Biochemist: The target is a PemK-like protein from Candidatus Wolfebacteria: MSESAGTNTLGHLTKGNVIFWSGFEFYETGEKKDSLFLILTDVQNNCVLAIRATTKTEYFEKPSKIVKEFLLIQKGEEVVLPRKCVIDLNRIRELSVKKLKESWGKEIKKAGSVSDKTIHAIDKLVNSSKTIRRDWMRWILNSA

The starting binder is a nanobody, numbered sequentially along its chain: EVQLVESGGGLVQAGGSLRLSCVASGISVSDALLAWYRQPPGNERDWVATIFGGLTNYADSVKGRFTVSRDNAKNTLYLQMNSLEPEDTATYYCWDIMGDIWGQGTLVTVSS

Here is the predicted structure of the unmutated complex.
């Protein structure tokens, strides 16, 4: 039996950590891509909130009538996010810790963490958000 | 094809130092998102450090003691380990994160 699911996995599922997910499957298209996810919360109710960092940034830099709540990260701002990318606050995902533990050490591994500057920038956007669920806002903002 | 080969492991006394090497082929260490991981005996692999460009990111347990660097001319990633403790005993791996390619590992044993 794998011992990877215990305390070590939970220590890697904290706000600001970045995980690598080999072959992450997009629900919408069935496409699989190796992806980096930013963990936004500590564990509650066997779950965390996370966002995949996307390098498809063009949409976010164009004018739009649709409210876009995102953080643009330039190349060189975060070692663990090596390309210009977006953290899109309209694409927050709830991830099951049970599911993450099953894949931990296989498809899913810690890649590093983001700086306090990035965490604070995300917190500011979350605090002023008009679109994020209020229970998710409280969860993110109360996570250390 | 991408290959990563670690070397430099061995037996060292607590308080000592050791430098590990990871020689890459098929990628350029200057352009890759690379990490050091370690697997203590009987435990899962655990993150040590990540490097991209001129920036590094370290696990709290190794900050101030371990330094990642690279030599682009030799296409080699280094892990300088100082003030070693018995808890640092592990097989150390380098990892090309976005390519998801691992080296074979090099064993470090720290005796008290």
């Amino acid at each position: 039996m794998s011992e990877s699911a215990g305390t070590n996995t939970l220590g890697h599922l904290t706000k600001g950590n970045v995980i690598f997910w080999s072959g992450f499957e997009f629900y919408e298209t069935g496409e699989k891509k190796d992806s980096l996810f930013l963990i936004l919360t500590d564990v509650q109710n066997n779950c965390v909130l996370a966002i995949r960092a996307t390098t498809k940034t063009e949409y976010f830099e164009k004018p739009s009538k649709i409210v876009k709540e995102f953080l643009l990260i330039q190349k060189g701002e975060e070692v663990v996010l090596p390309r210009k990318c977006v953290i899109d606050l309209n694409r927050i995902r709830e991830l099951s810790v049970k599911k993450l533990k099953e894949s931990w050490g296989k498809e899913i591994k810690k890649a590093g963490s983001v700086s306090d500057k990035t965490i604070h920038a995300i917190d500011k956007l979350v605090n002023s958000s008009k679109t994020i669920r209020r229970d998710w806002m409280r969860w993110i903002l109360n996570s250390a | 094809e991408v290959q990563l080969v670690e070397s430099g492991g061995g037996l060292v006394q607590a308080g000592g130092s050791l430098r590990l090497s990871c020689v890459a082929s098929g990628i350029s260490v200057s352009d890759a998102l690379l990490a050091w991981y370690r697997q203590p005996p009987g435990n899962e692999r655990d993150w040590v450090a990540t490097i991209f460009g001129g920036l590094t990111n370290y696990a709290d347990s190794v900050k101030g003691r371990f330094t990642v660097s690279r030599d682009n001319a030799k296409n080699t990633l280094y892990l300088q380990m100082n003030s070693l403790e018995p808890e640092d005993t592990a097989t150390y791996y380098c990892w090309d994160i976005m390519g998801d390619i691992w080296g074979q590992g090099t064993l470090v044993t720290v005796s008290s």

Structural biologist: Every structure and outcome here is a computed prediction, not a measurement.

Biochemist: Would you keep N57L, in CDR2, or drop it?

Structural biologist: Drop it; predicted binding suffers badly. N57 rests against target V79 and hydrogen-bonds to the backbone of target S113. Leucine cannot make that bond, which may be why no reliable complex emerges.

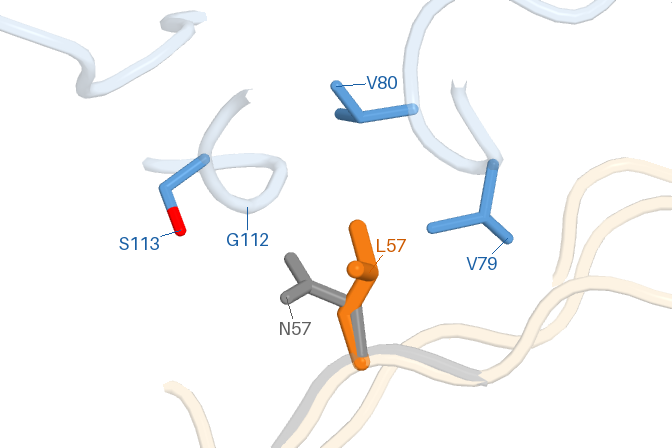
N57L overlaid on the earlier pose near V79 and S113, with the old side chain gray, the new one orange and target residues blue. Dashes in these pictures mark polar contacts in a single prediction; the discussion ignores those that don't recur across predictions.

Biochemist: Does L33Q/T56D, spanning CDR1 and CDR2, lose affinity?

Structural biologist: Yes, predicted affinity falls sharply. L33 packs against target P82, while T56 only grazes target V79. The variant has no dependable pose. Losing the nonpolar contact with proline could matter, but neither mutation is isolated.

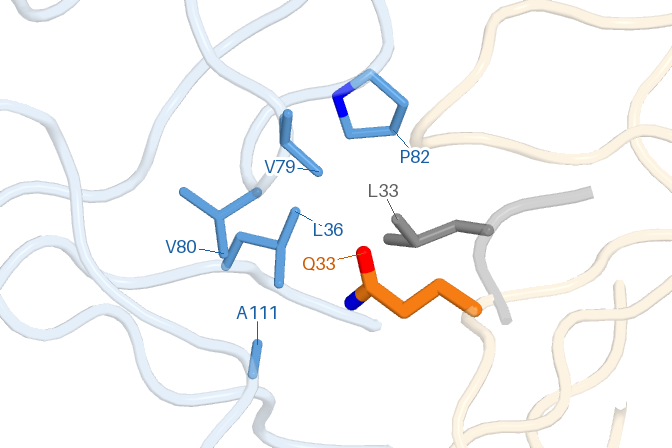
L33Q with target V79, V80 and P82.

Biochemist: Tighter or looser after D100Y, in CDR3?

Structural biologist: Much looser, as modelled. D100 touches target F20, hydrogen-bonds to target S22 and forms a salt bridge with target K109. With tyrosine the binder cannot be placed with confidence; perhaps the ring is too bulky.

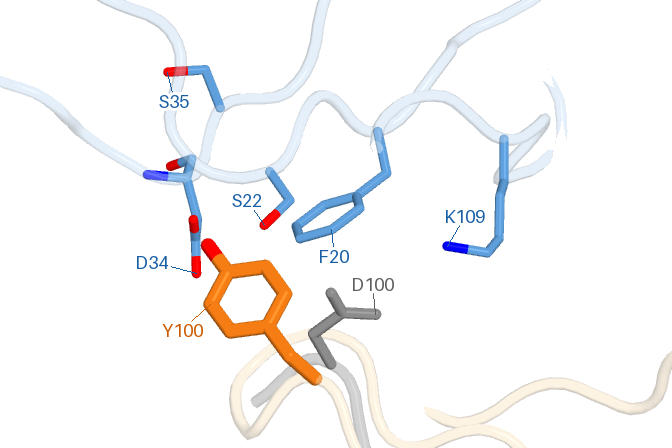
D100Y overlaid on the earlier pose beside target F20, S22 and K109.

Biochemist: Does D100N gain or lose affinity?

Structural biologist: It gains a great deal of predicted affinity and becomes the working design. Asparagine keeps the F20 contact but loses the bonds to S22 and K109, so the contacts don't explain the gain. Possibly a neutral amide is cheaper than a charge to shield from water beside an aromatic ring.

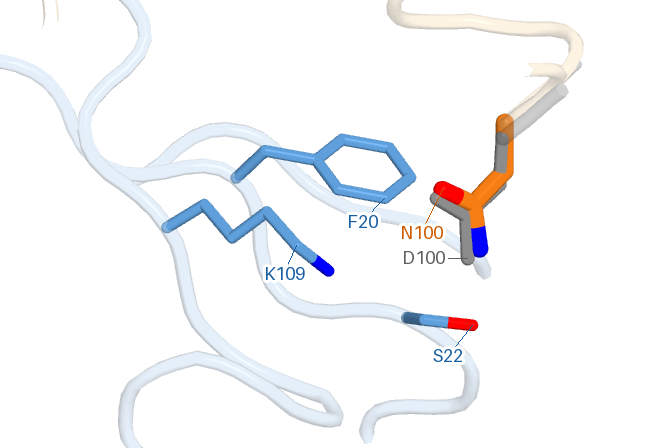
D100N with target F20, S22 and K109.

Biochemist: Does L55Y, in CDR2, weaken or strengthen the grip?

Structural biologist: It is predicted to weaken it greatly. L55 lies against target V79, whereas the tyrosine variant finds no convincing arrangement. A rigid ring may fit this target loop poorly.

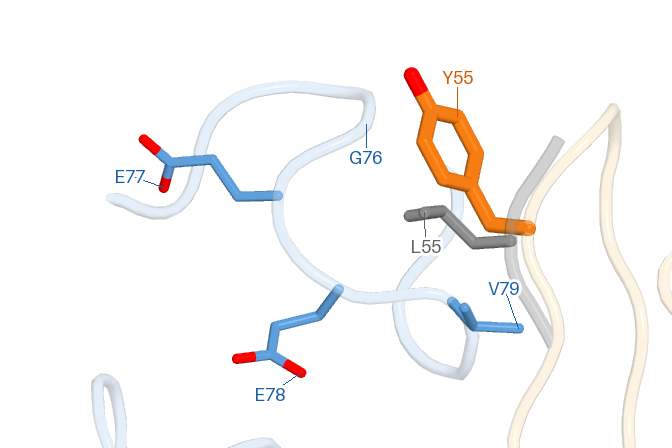
L55Y by the target loop from G76 to V79.

Biochemist: Does N100I give better affinity than the working design?

Structural biologist: No, far poorer predicted affinity. N100 contacts target F20, and although isoleucine might seem a natural partner for phenylalanine, the pose becomes uncertain. Together with tyrosine, this suggests that the position prefers something small and polar.

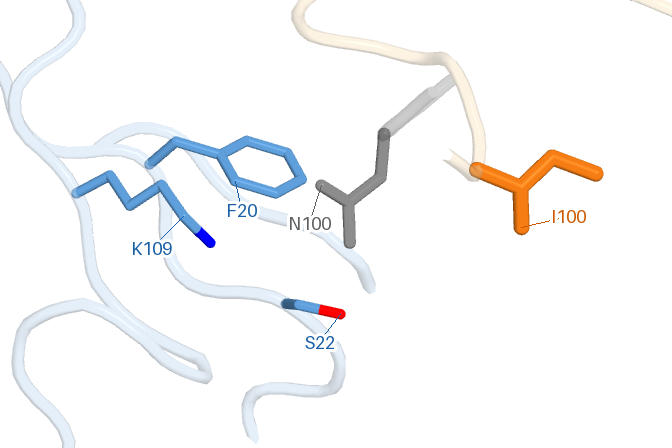
N100I overlaid on the earlier pose near target F20, S22 and K109.

Biochemist: Keep or drop N57K?

Structural biologist: Drop it; modelled binding is much worse. Lysine gives up both the V79 packing and the S113 backbone bond, merely brushing target S113, V114 and S115. Asparagine's short amide seems to fit in a way neither lysine nor leucine can.

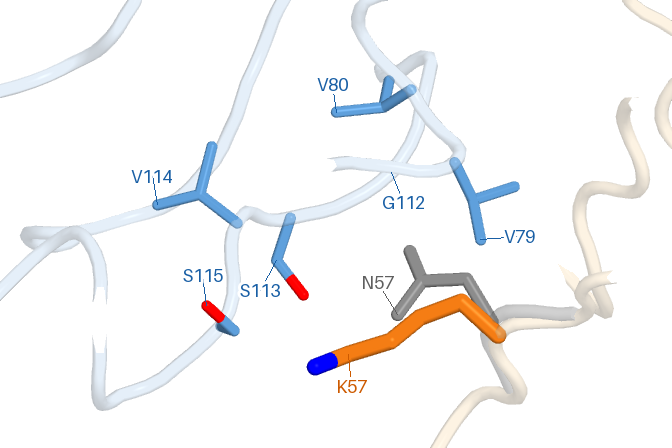
N57K with target V79 and S113 through S115.

Biochemist: Does L55V cost affinity?

Structural biologist: Yes, predicted affinity declines. Valine still packs against target V79, but elsewhere binder D46 loses a hydrogen bond to target H12, and binder F52 loses contact with target K75. The shorter side chain may shift how the nanobody sits.

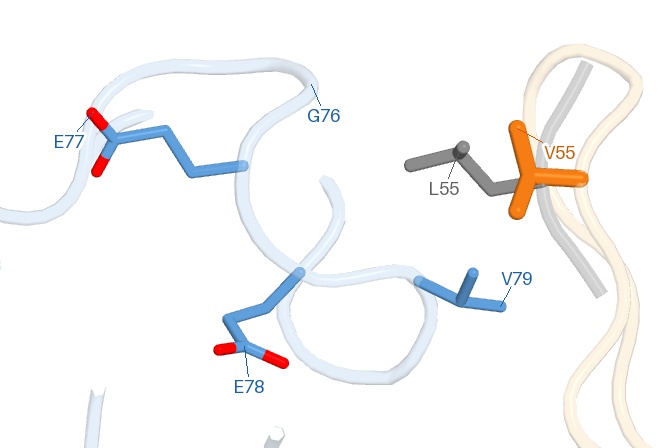
L55V beside target E77, E78 and V79.

Biochemist: Tighter or looser with T50Q, in CDR2?

Structural biologist: Far looser, the prediction says. T50 hydrogen-bonds to the backbone of target A111. Glutamine is polar too, but yields no trustworthy complex, probably because it is too long for that close approach.

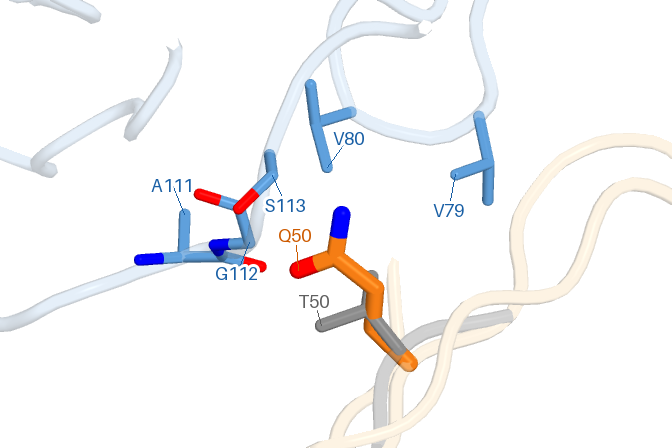
T50Q overlaid on the earlier pose near target V80, A111 and G112.

Biochemist: Is affinity gained or lost with L55G/I97L, in CDR2 and CDR3?

Structural biologist: Lost, heavily, in the prediction. L55 covers target V79, and I97 packs against target F20 and A111. Glycine removes one side chain and leucine reshapes the other, and no clear pose remains. Either change could be responsible.

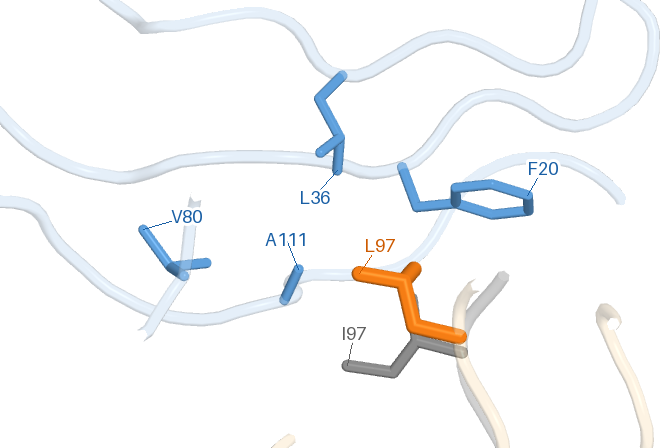
I97L with target F20, L36, V80 and A111.

Biochemist: Does M98Y/N100D, both in CDR3, weaken or strengthen the grip?

Structural biologist: The modelled grip weakens severely. M98 nestles against target F20 and L36, and N100 also touches F20; the variant has no reliable placement. Restoring aspartate undoes an earlier gain, so I can't single out the tyrosine.

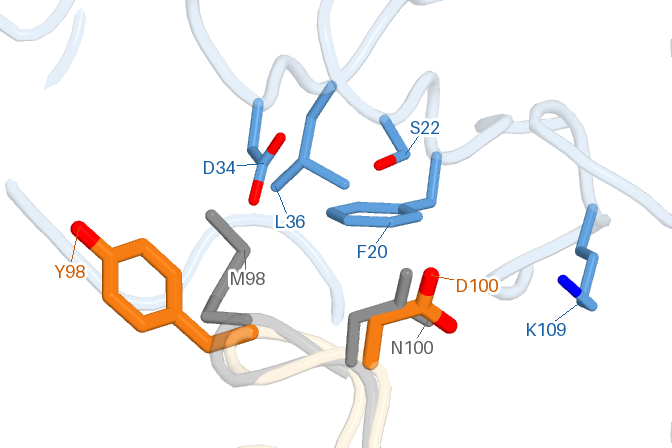
M98Y/N100D overlaid on the earlier pose near target F20, S22, L36 and K109.

Biochemist: Does M98E give better affinity than the working design?

Structural biologist: Yes, better predicted affinity, so it carries forward alongside D100N. Glutamate trades methionine's F20 and L36 packing for a salt bridge with target R83. Binder D31, in CDR1, gains a salt bridge and a backbone hydrogen bond with that arginine, and binder F52 now packs against it. Gathering these around R83 apparently outweighs the lost hydrophobic contact.

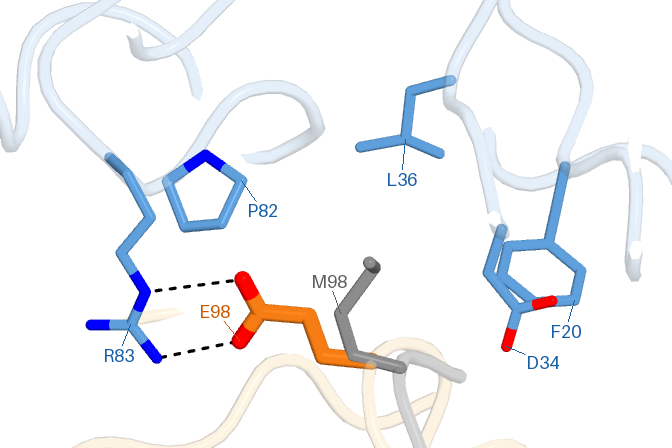
M98E with target F20, L36 and R83.

Biochemist: Would you keep E98Y?

Structural biologist: No, expected binding suffers greatly. Tyrosine packs against target L36 and P82, and binder W47 gains a hydrogen bond to the target's A111 backbone. But the salt bridge from 98 to R83 disappears, as do D31's bonds to R83 and its salt bridge with target K75. That charged network seems worth more than the new contacts.

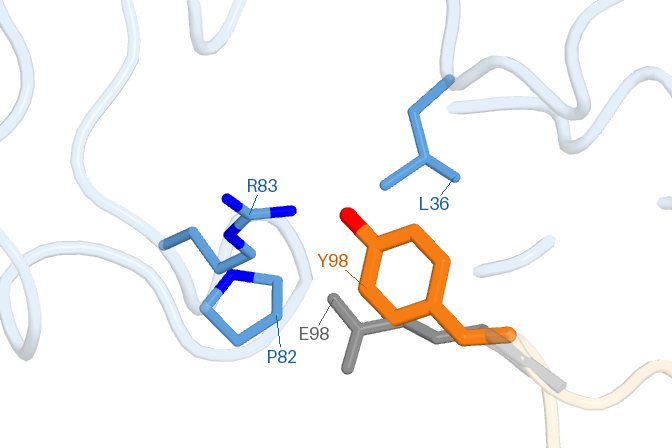
E98Y with target L36, P82 and R83.

Biochemist: Does G54D/L55K, in CDR2, lose affinity?

Structural biologist: No, it gains predicted affinity and becomes the working design. Lysine keeps leucine's packing on target V79 and adds hydrogen bonds to the backbone of target G76 and E77. Position 54 has no consistent target contact before or after, and a bond between binder N100 and target S22, present in the preceding working design, is lost. Lysine's long stem and polar tip plausibly suit this loop, though the gain belongs to the pair.

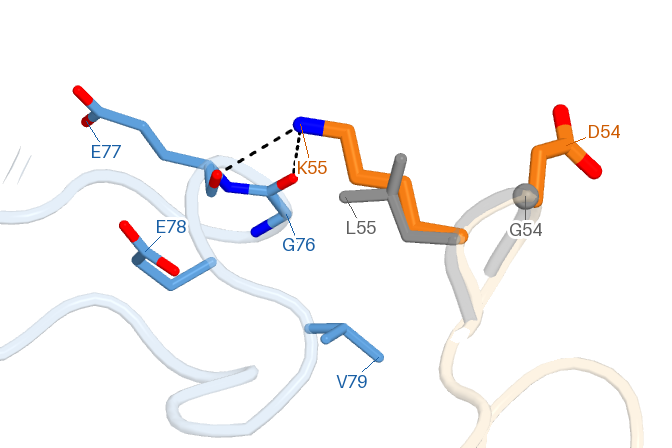
G54D/L55K beside target G76, E77 and V79.

Biochemist: Tighter or looser after L33R/F52Y, in CDR1 and CDR2?

Structural biologist: Much looser, by prediction. L33 touches target P82, and F52 sits among target K75, V79, P82 and R83. The variant has no credible pose. Arginine brings positive charge toward a basic patch, and tyrosine's hydroxyl may crowd it, but their effects can't be separated.

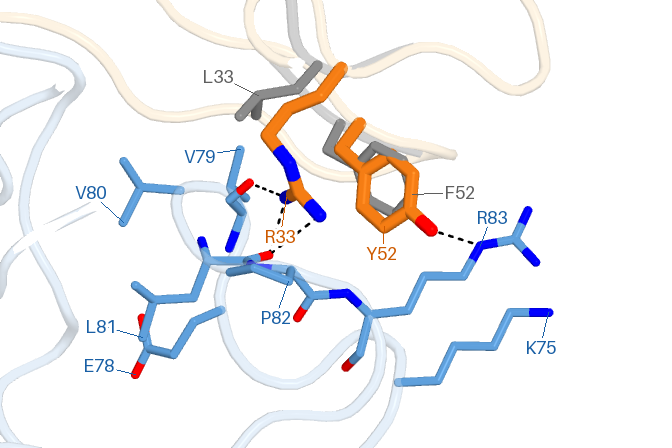
L33R/F52Y with target K75, V79, P82 and R83.

Biochemist: Which design comes out best overall?

Structural biologist: The one carrying G54D/L55K/M98E/D100N, with a confidently modelled interface and far better predicted binding than the start: EVQLVESGGGLVQAGGSLRLSCVASGISVSDALLAWYRQPPGNERDWVATIFGDKTNYADSVKGRFTVSRDNAKNTLYLQMNSLEPEDTATYYCWDIEGNIWGQGTLVTVSS

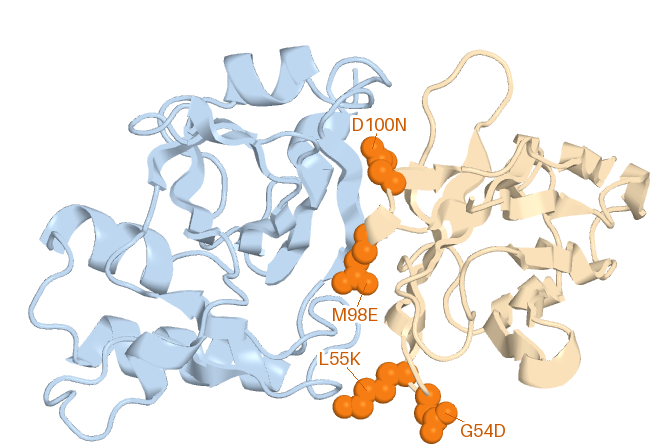
The final complex, target pale blue and binder pale orange, with side chains that differ from the start as orange spheres.

Biochemist: What does this target want from a binder?

Structural biologist: The predictions favor short polar side chains against its backbone: T50 at target A111 and N57 at target S113. They favor acidic D31 and E98 around target R83, with D31 also reaching target K75. At 55 they favor lysine, tested only alongside D54, spanning target V79 and the G76 and E77 backbone. At 100, beside target F20, they prefer a small neutral amide.

Nonpolar packing comes from binder L33 and F52 at target P82, and W95 and I97 at target F20. Framework Y37, W47 and W102 lie along the target strand from K109 to G112, and binder D46 bonds to target H12. None of these was changed alone, so their individual importance is untested.

The predictions argue against tyrosine at 55, 98 or 100, valine at 55, glutamine at 50, leucine or lysine at 57, and isoleucine or aspartate at 100.